The target is the large ribosomal subunit protein bL21 from Deinococcus geothermalis, a protein that binds ribosomal RNA within the large subunit. The sequence used here may represent one domain of it.

Target sequence: MFAIIQSGGKQYRVQEGDVVRVETLKGEAGDKLELKPILVGGNDTLLGDEAARFTVNAEIVEHGLGKKIYIRKYKSGIQYRRRNGHRQPYTAIRITSIA

The binder is a nanobody, a single antibody variable domain that meets its target mainly through three loops, CDR1, CDR2 and CDR3.

Starting nanobody sequence: EVQLVESGGGLVQPGGSLRLSCAASDYTISTNLTGWYRQAPGKGREFVAAITSDGMTIYADSVKGRFTISRDNSKNTVYLQMNSLRAEDTAVYYCAAFELTPGYKDYWGQGTQVTVSS

This is the structural model for those sequences.
């Protein structure tokens, strides 16, 4: 059984036991979350009000920074060898159940 | 007001193909979950296919390998390409859109008839 959840304007396919990095959420590690799926898949696929009968239970694992990405800066015709590093903040959640 | 308008249905022989279209207004397909359901006479509504904002596709087992869902964001339109049609695919096909914010809202088109018959 899997679900599609929406968090921070993004959609994630999740199964029980998954750890998923989502857009930052308020809370501390160990905090419980109840998320409503937009789709629940398994033997049958459920969307809309049928999917809303389910709850995706999760727990905040951590807040962190993702992979470093480089943002190239343009300077007055001079080749800029160094790039500023930037890491996207995230909240990792563990999916504890889909029911 | 959200409106979904299906088109492309018709009569087709077994083994044939049809492409359904769902044009949306007041609803942005590229940022939401959109899909297709069907209802055969005397039966309940059955899930067919869905596409997420990130382009993930989900299919009912009965149509995998034969149907392809896609979208054209510039036309705010979702498509269902139906190949290798069978008599059991005969149904009214409904476009559906699912908006989470604020809260759960489901939107449905009026449906387009697909008839697969010799």
């Amino acid at each position: 059984m899997f679900a599609i959840i929406q968090s921070g304007g993004k959609q994630y396919r999740v199964q029980e036991g998954d750890v998923v990095r989502v857009e930052t959420l308020k809370g501390e590690a160990g905090d419980k979350l109840e998320l409503k799926p937009i789709l629940v898949g398994g033997n049958d696929t459920l969307l809309g009000d049928e999917a809303a009968r389910f709850t995706v239970n999760a727990e905040i694992v951590e807040h962190g920074l993702g992979k470093k990405i480089y943002i190239r800066k343009y300077k007055s015709g001079i080749q800029y060898r160094r790039r500023n590093g930037h890491r996207q903040p995230y909240t990792a959640i563990r999916i504890t159940s889909i029911a | 007001e959200v409106q979904l308008v299906e088109s492309g249905g018709g009569l087709v022989q077994p083994g044939g193909s049809l492409r359904l279209s769902c044009a949306a207004s007041d609803y942005t397909i590229s940022t939401n979950l959109t899909g297709w359901y069907r209802q055969a006479p005397g039966k309940g509504r059955e899930f067919v296919a869905a596409i997420t904002s990130d382009g993930m596709t989900i299919y009912a087992d009965s149509v995998k390998g034969r149907f392809t869902i896609s979208r054209d964001n510039s036309k705010n339109t979702v498509y269902l390409q139906m190949n290798s049609l069978r008599a059991e695919d005969t149904a009214v096909y409904y476009c559906a859109a699912f908006e989470l914010t604020p809260g759960y809202k489901d939107y449905w088109g009026q449906g387009t008839q697909v008839t697969v018959s010799s």

Residues in both chains are numbered sequentially along the sequences shown. The site on bL21 is built largely from two stretches of strand, one running from Phe2 to Arg13 and the other from Ile38 to Leu47, followed by Gly48 in a loop and Asp49 at a helix. It offers greasy side chains (Phe2, Ile4, Ile38, Leu39, Leu47) beside polar ones, notably Gln6 and Gln11, with positive charge at Lys10 and Arg13 and negative charge at Asp49.

In the starting model, the binder's Leu33 in CDR1 rests against the target's Ile38 and Leu47, and its framework residue Phe47 covers Thr45 and Leu47. From CDR2, Thr52 sits against Ile4, Ser53 hydrogen-bonds to Gln11 through both backbone and side chain, Met56 lies on Ile4 and Arg13, and Ile58 touches Leu39. From CDR3, Phe98 covers Leu47, Leu100 meets Gln6 and Ile38, and Tyr104 reaches the backbone of Pro37. Asp106 of the binder lies near Asp49 of the target, two like charges. Structures and binding effects alike are computed, not measured, and only experiments could confirm them.

The effect of Ile58Val + Thr101Asp on binding, judged against the starting design, is predicted to be an improvement, and both substitutions enter the baseline. Position 58 is in CDR2, where isoleucine touches Leu39 of the target; the smaller valine keeps that contact and adds Phe2. Position 101, in CDR3, has no steady target contact before or after. Nearby, the binder's Asp54 gains a backbone hydrogen bond to Gln11, while Met56 exchanges Arg13 for Gln11. The slimmer side chain at 58 may suit this greasy spot better, though the pair is not separated.

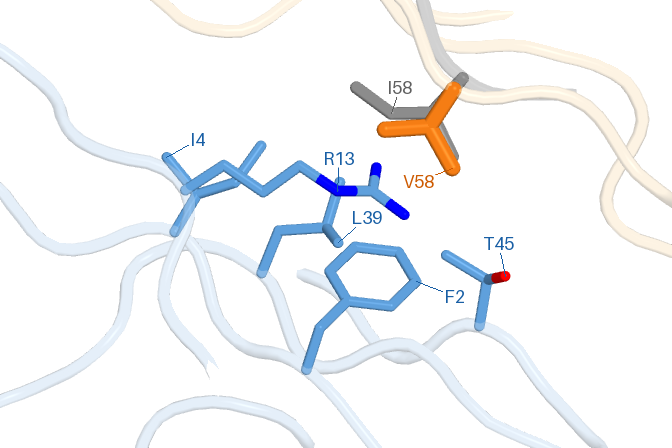
Close-up of Ile58Val, with the old side chain in gray, the new one in orange and the target's Phe2, Ile4, Arg13, Leu39 and Thr45 in blue. In every panel, a dashed line is a polar contact in that particular model; the text counts only contacts that most of the models share.

The next variant, Thr31Ala + Leu100Tyr + Asp106Gly, is built from this baseline. Toward the target, it is predicted to be neither stronger nor weaker, so the baseline stands. Thr31, in CDR1, makes no steady contact, and neither does its alanine replacement. In CDR3, Leu100 lies on the target's Ile38; tyrosine keeps that contact, adds Gly48, and hydrogen-bonds to the backbone of both residues. Asp106Gly removes a negative charge from beside Asp49. These changes look favorable on paper, and the contacts do not explain why no gain follows.

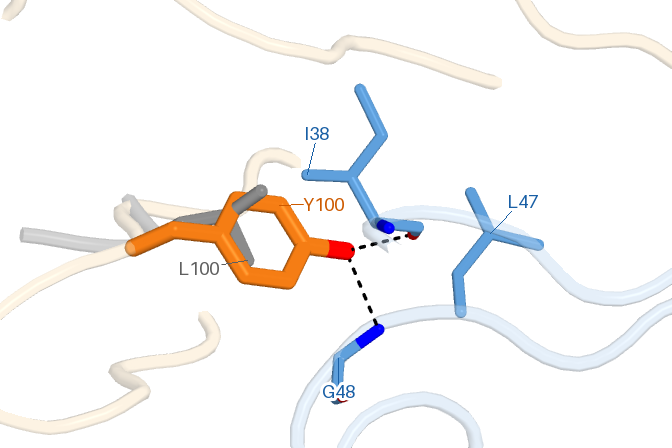
Close-up of Leu100Tyr, with the target's Ile38, Leu47 and Gly48.

Leu33Phe + Thr52Lys + Asp106Pro is worth a look, because it is predicted to impair binding to the target severely, and the baseline is unchanged. Before the substitutions, Leu33 of CDR1 covers Leu47, Thr52 of CDR2 sits on Ile4 and hydrogen-bonds to Gln11, and Asp106 of CDR3 lies near Asp49. Afterwards the model finds no dependable placement for the binder, so no new contacts can be read. Lysine is long and charged where a small threonine had rested on a greasy isoleucine, which may contribute, but the round cannot divide the blame.

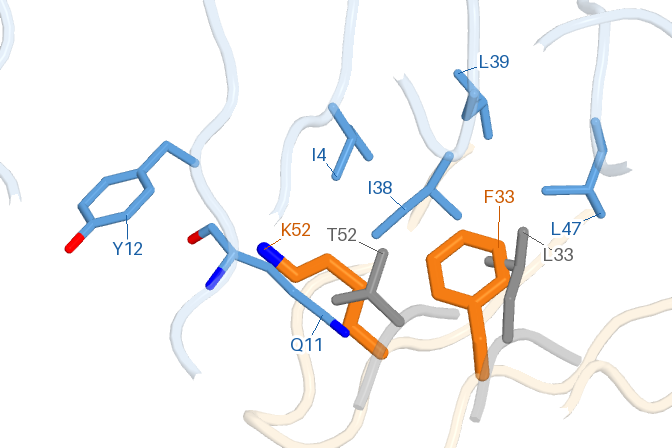
Close-up of Thr52Lys and Leu33Phe, with the target's Ile4, Gln11, Tyr12, Ile38, Leu39 and Leu47.

The effect of Ala50Val + Phe98Glu on binding, judged against the baseline, is predicted to be a large reduction, and neither substitution is kept. Ala50, in CDR2, makes only marginal contact with the target's Leu39 and Leu47. Phe98, in CDR3, lies squarely on Leu47. The variant's pose is too uncertain to show what replaces these contacts. A plausible reason is that glutamate brings a negative charge to a place where an aromatic ring had met a greasy leucine.

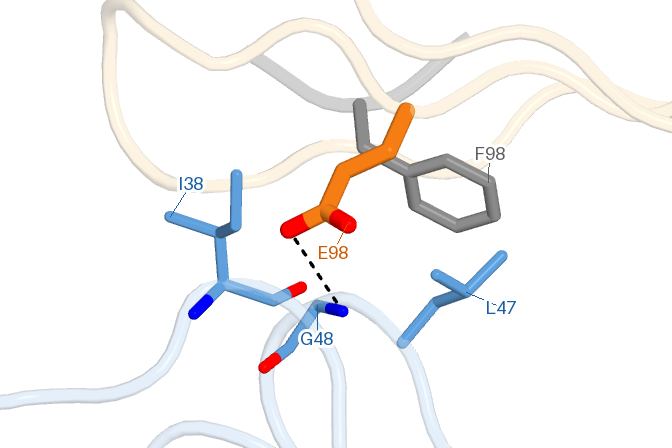
Close-up of Phe98Glu, with the target's Ile38, Leu47 and Gly48.

The Leu100Phe variant is built from the baseline. Toward the target, it is predicted to be the stronger binder, and phenylalanine is carried forward. This CDR3 position touches the target's Ile38 with either side chain. Around it, the binder's Thr52 gains contact with Gln11, and Tyr104 gives up its contact with Asp49 but hydrogen-bonds to the backbone of Pro37. Since this substitution is made alone, the predicted gain belongs to it, perhaps because the larger aromatic ring offers more greasy surface to Ile38.

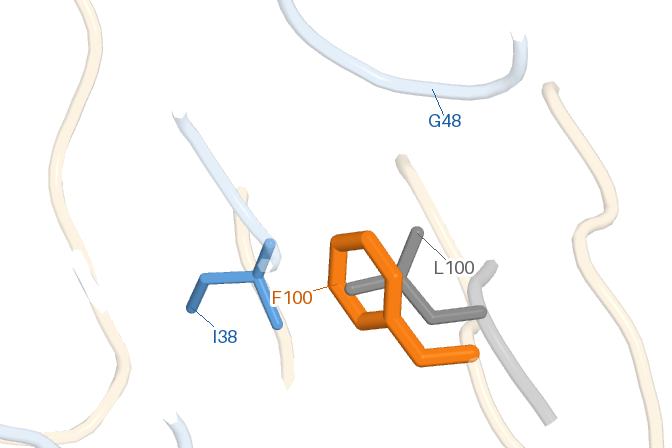
Close-up of Leu100Phe, with the target's Ile38 and Gly48.

Asp54Gly + Val58Tyr is worth a look, because it is predicted to impair binding to the target badly, leaving the baseline as it was. Both positions are in CDR2. Asp54 lies against Gln11, with hydrogen bonds from its backbone to that residue and from its side chain to that residue's backbone. Val58 touches Phe2 and Leu39. No trustworthy pose emerges for the variant. Glycine has no side chain with which to keep the second hydrogen bond, a likely cost, while the share due to the much bulkier tyrosine remains unknown.

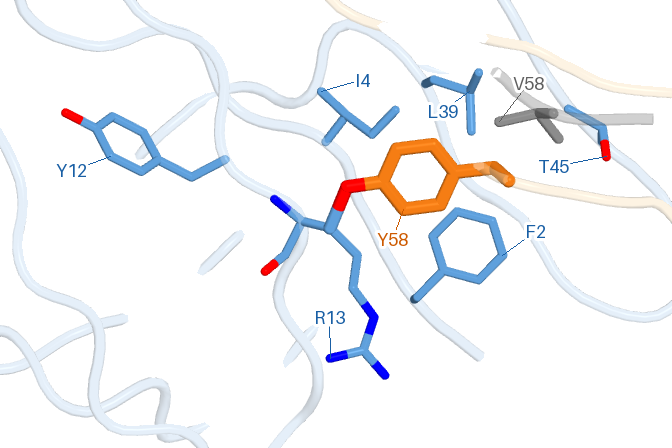
Close-up of Val58Tyr, with the target's Phe2, Ile4, Tyr12, Arg13, Leu39 and Thr45.

The effect of Val58Ile + Phe98Met on binding, judged against the baseline, is predicted to be a reduction, so both are dropped. At CDR2 position 58, isoleucine holds Leu39 but trades Phe2 for Ile4. At CDR3 position 98, methionine holds Gly48 but lets go of Leu47. The binder's Tyr37 does gain Leu47, and Phe100 gains Gln6. Against that, Thr52 loses its packing on Ile4 and Gln11, and Asp54 loses its backbone hydrogen bond to Gln11. The losses around Gln11 probably outweigh the gains.

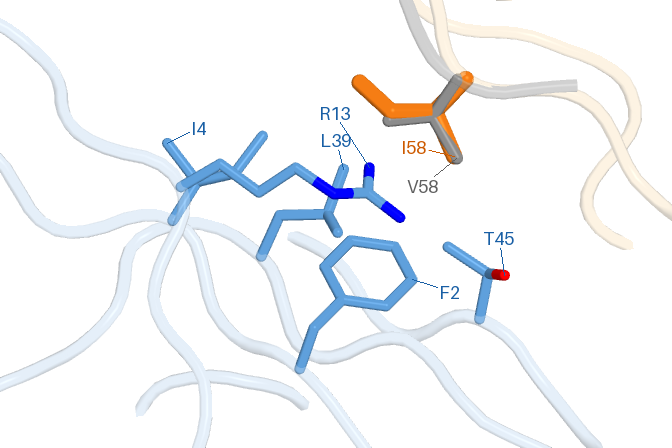
Close-up of Val58Ile, with the target's Phe2, Ile4, Arg13, Leu39 and Thr45.

The next variant, Val58Ile + Phe98Asp + Phe100Tyr, is again built from the baseline. Toward the target, it is predicted to be much the weaker binder, and nothing is carried forward. In the baseline, Val58 touches Phe2 and Leu39, Phe98 covers Leu47 and Gly48, and Phe100 covers Ile38. None of the replacements can be placed with confidence. Aspartate at 98 sets a charge where the aromatic ring had covered Leu47, which probably hurts, although the three substitutions are not tested apart.

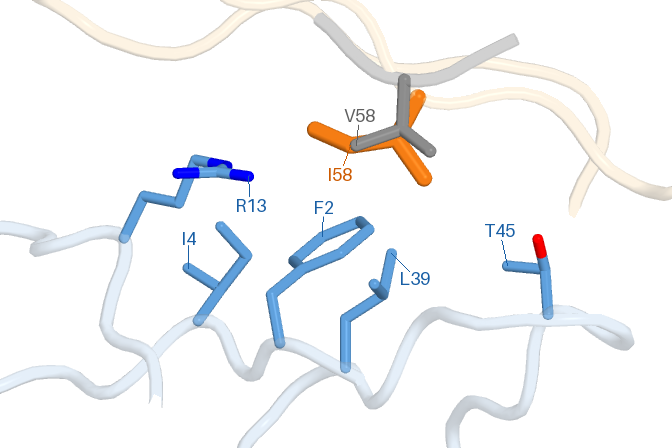
Close-up of Val58Ile as made together with Phe98Asp and Phe100Tyr, with the target's Phe2, Ile4, Arg13, Leu39 and Thr45.

Asn32Asp + Met56Tyr + Phe98Tyr is worth a look, because it is predicted to improve binding to the target, and all three substitutions join the baseline. Asn32, in CDR1, has no steady contact; aspartate there packs on Gln6 and hydrogen-bonds to it, while its backbone hydrogen-bonds to Gln11. In CDR2, Met56 touches Gln11 and Tyr12, and tyrosine adds Arg13. In CDR3, tyrosine at 98 keeps the contacts of phenylalanine with Leu47 and Gly48. Elsewhere, Phe100 gains Gly48, and the hydrogen bond from Tyr104 moves from the backbone of Pro37 to that of Asp49. The new polar contacts with Gln6 and Gln11 are a reasonable source of the gain, but the credit is shared.

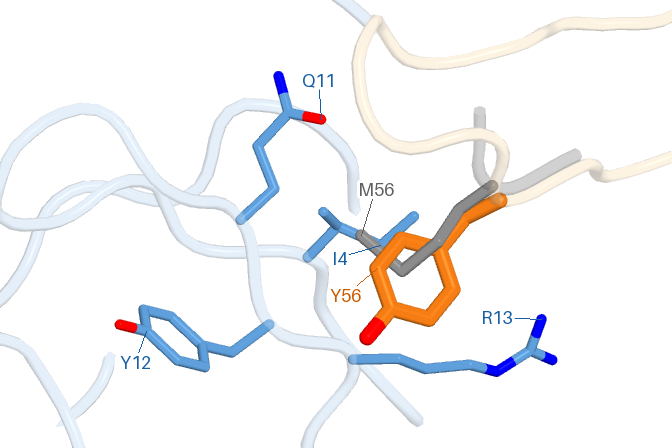
Close-up of Met56Tyr, with the target's Ile4, Gln11, Tyr12 and Arg13.

The effect of Ile29Val + Asp106Glu on binding, judged against the baseline, is predicted to be an improvement, and both are kept. Position 29, in CDR1, has no steady target contact with either side chain. At CDR3 position 106, aspartate likewise has none in the current baseline, whereas the longer glutamate comes near the target's Asp49, with the same charge. That proximity should be unfavorable if anything, so the contacts do not account for the result.

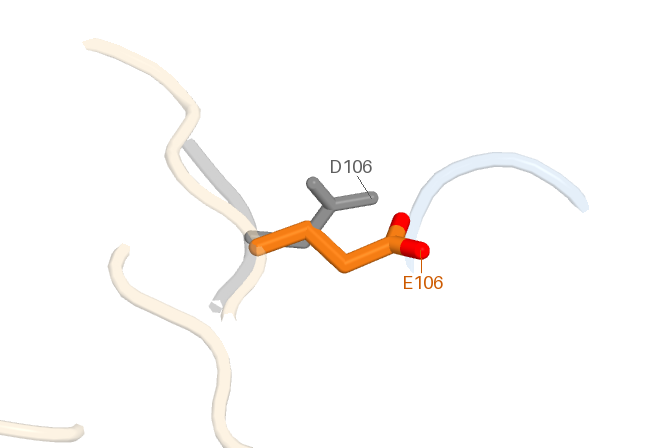
Close-up of Asp106Glu, where no target residue is close enough to be drawn.

The variant Tyr56Phe + Thr57Leu + Tyr98Arg is built from the updated baseline. Toward the target, it is predicted to be far the weaker binder, and the baseline holds. In CDR2, Tyr56 lies on Gln11, Tyr12 and Arg13, while Thr57 only grazes Arg13. In CDR3, Tyr98 covers Leu47 and Gly48. The variant has no reliable pose to compare. Arginine at 98 replaces an aromatic ring with a charged chain beside Leu47, a likely handicap, though the CDR2 changes may also matter.

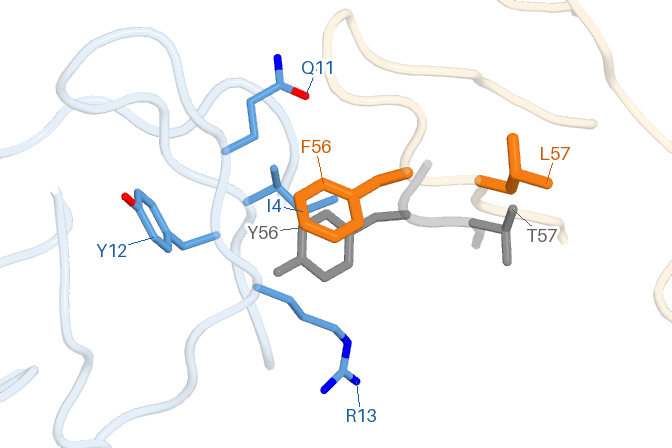
Close-up of Tyr56Phe and Thr57Leu, with the target's Ile4, Gln11, Tyr12 and Arg13.

Asp32Phe + Leu33Phe + Val58Asn is worth a look, because it is predicted to impair binding to the target heavily, and none of it is retained. Asp32 and Leu33 are neighbors in CDR1: the first hydrogen-bonds to Gln6 and, through its backbone, to Gln11, and the second covers Leu47. Val58, in CDR2, touches Phe2 and Leu39. The modelled complex is too uncertain to reveal the new contacts. Phenylalanine at 32 cannot make the side-chain hydrogen bond to Gln6, which probably costs something, but the round leaves each share open.

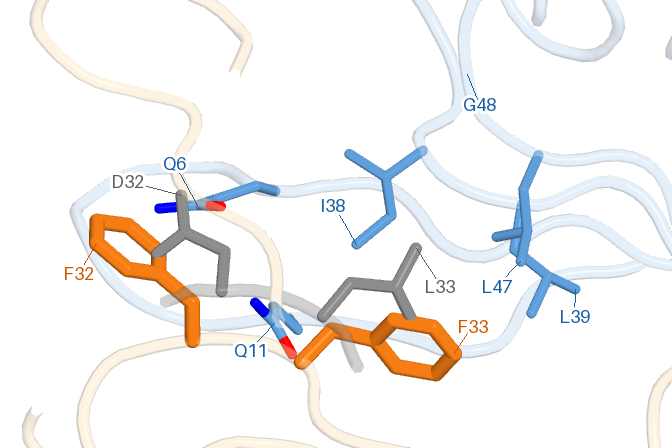
Close-up of Leu33Phe and Asp32Phe, with the target's Gln6, Gln11, Ile38, Leu39, Leu47 and Gly48.

The effect of Leu33Ala + Asp54Tyr on binding, judged against the baseline, is predicted to be a large reduction, and both are set aside. Here the pose can be read. Alanine at CDR1 position 33 scarcely reaches Leu47. At CDR2 position 54, tyrosine keeps the backbone hydrogen bond to Gln11 and the packing on it, adds Lys10, and moves its side-chain hydrogen bond from the backbone of Gln11 to that of Gly9. The binder's Ala50 gains Leu47 and Val58 gains Thr45, but Asp32 and Thr52 lose packing on Gln6 and Gln11 respectively, and Ser53 loses its backbone hydrogen bond to Gln11. Alanine is probably too small to cover Leu47 as leucine does, though the change at 54 is not excluded as a cause.

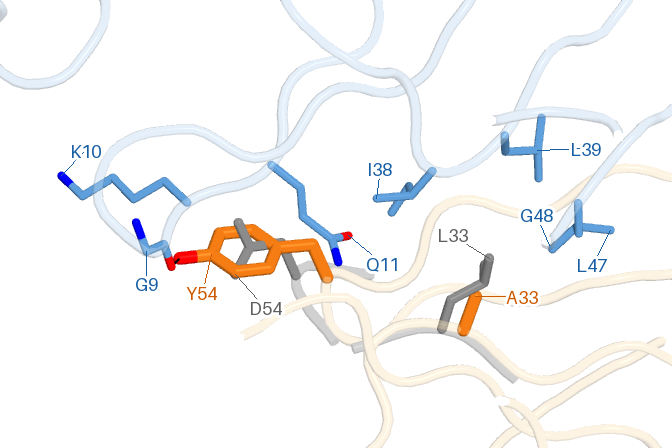
Close-up of Asp54Tyr and Leu33Ala, with the target's Gly9, Lys10, Gln11, Ile38, Leu39, Leu47 and Gly48.

The variant Thr52Val + Asp54His is built from the same baseline. Toward the target, it is predicted to be by far the weaker binder, and the baseline is kept. Both CDR2 residues serve Gln11: Thr52 packs on it and on Ile4 and hydrogen-bonds to it, while Asp54 binds it through backbone and side chain. No firm pose is available for the variant. Valine matches threonine closely in size but cannot hydrogen-bond through its side chain, so a lost bond to Gln11 is one likely cost; the effect of histidine cannot be separated from it.

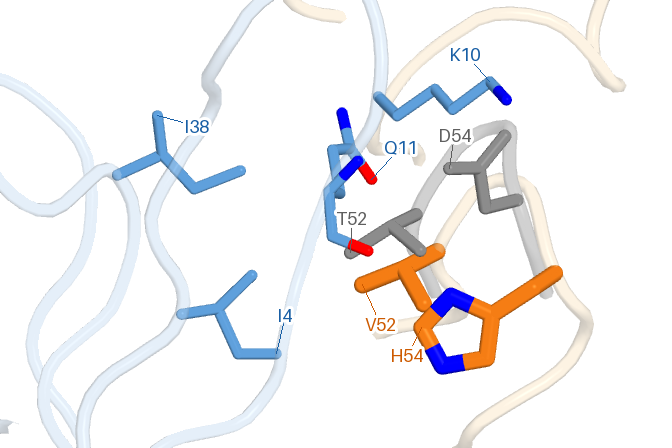
Close-up of Thr52Val and Asp54His, with the target's Ile4, Lys10, Gln11 and Ile38.

Thr52His + Tyr56Leu + Tyr98Ala is worth a look, because it is predicted to impair binding to the target greatly, and the baseline remains in place. Thr52 and Tyr56, in CDR2, contact Ile4, Gln11, Tyr12 and Arg13 between them, while Tyr98, in CDR3, covers Leu47 and Gly48. The replacements have no dependable pose. Two aromatic rings are lost at once, and alanine at 98 is far smaller than tyrosine, so lost coverage is a fair inference, without showing which position matters most.

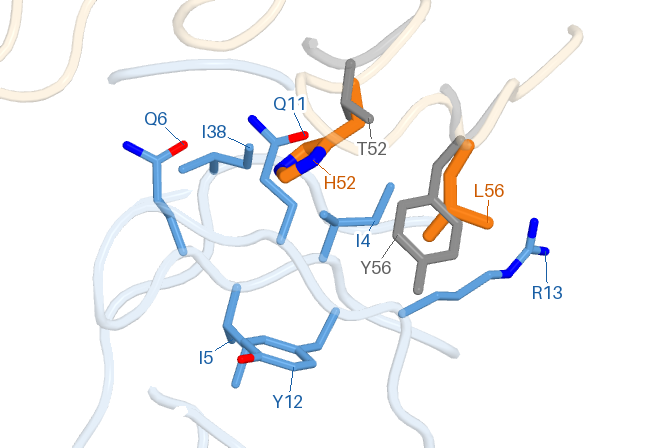
Close-up of Tyr56Leu and Thr52His, with the variant laid onto the earlier design's pose and the target's Ile4, Ile5, Gln6, Gln11, Tyr12, Arg13 and Ile38.

The effect of Leu33Asp + Tyr104Phe on binding, judged against the baseline, is predicted to be a severe reduction, and neither substitution is adopted. Leu33, in CDR1, covers Leu47. Tyr104, in CDR3, packs on Gly48 and Asp49 and hydrogen-bonds to the backbone of Asp49. The variant again lacks a pose that can be trusted. Aspartate puts a charge against greasy Leu47, and this probably weighs heavily, though phenylalanine at 104 also forfeits the hydrogen bond from tyrosine's side chain.

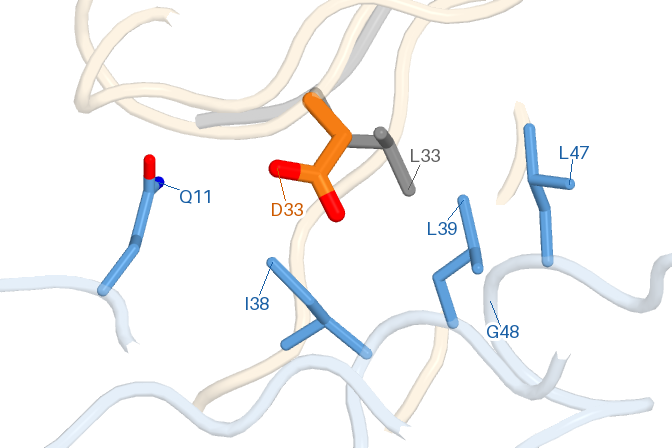
Close-up of Leu33Asp, with the variant laid onto the earlier design's pose and the target's Gln11, Ile38, Leu39, Leu47 and Gly48.

The overall best is therefore the baseline set by Ile29Val + Asp106Glu. It also carries Asn32Asp, Met56Tyr, Ile58Val, Phe98Tyr, Leu100Phe and Thr101Asp, and it is predicted to bind far better than the starting design.

Best nanobody sequence: EVQLVESGGGLVQPGGSLRLSCAASDYTVSTDLTGWYRQAPGKGREFVAAITSDGYTVYADSVKGRFTISRDNSKNTVYLQMNSLRAEDTAVYYCAAYEFDPGYKEYWGQGTQVTVSS

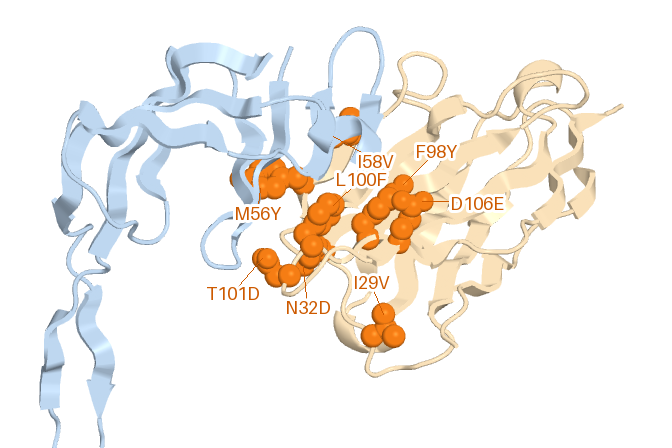
The whole final complex, with the target in pale blue, the binder in pale orange, and the side chains that differ from the start as orange spheres.

What this target wants from a binder, so far as the predictions show, is greasy and aromatic cover over one part of the site and precise polar contact with another. Around Ile38, Leu47 and Gly48, they favor leucine at binder position 33 and aromatic rings at 98 and 100. Every variant with phenylalanine, alanine or aspartate at 33 fares far worse, always in company with other changes. At 98, tyrosine belongs to an improved design, while methionine, alanine and charged residues all appear in weaker ones. Phenylalanine at 100 has the clearest support, having improved on leucine by itself; tyrosine there is less certain.

Around Gln11, the predictions favor keeping threonine at 52 and aspartate at 54, whose side chains both hydrogen-bond to that residue, with Ser53 between them adding its own. Every replacement tried at 52 or 54 belongs to a much weaker variant. Aspartate at 32 adds a link to Gln6, and tyrosine at 56 covers Gln11, Tyr12 and Arg13, although both arrived together. A compact valine at 58 appears to suit Phe2 and Leu39 better than isoleucine, tyrosine or asparagine, again without an isolated test. Tyrosine at 104 is best left alone, given its hydrogen bond to the backbone of Asp49.

The main things to avoid are charges facing Leu47 and the loss of side chains that hydrogen-bond to Gln11. Position 106 stays unresolved: glutamate is part of an improved design despite lying near Asp49, and the contacts give no reason for it.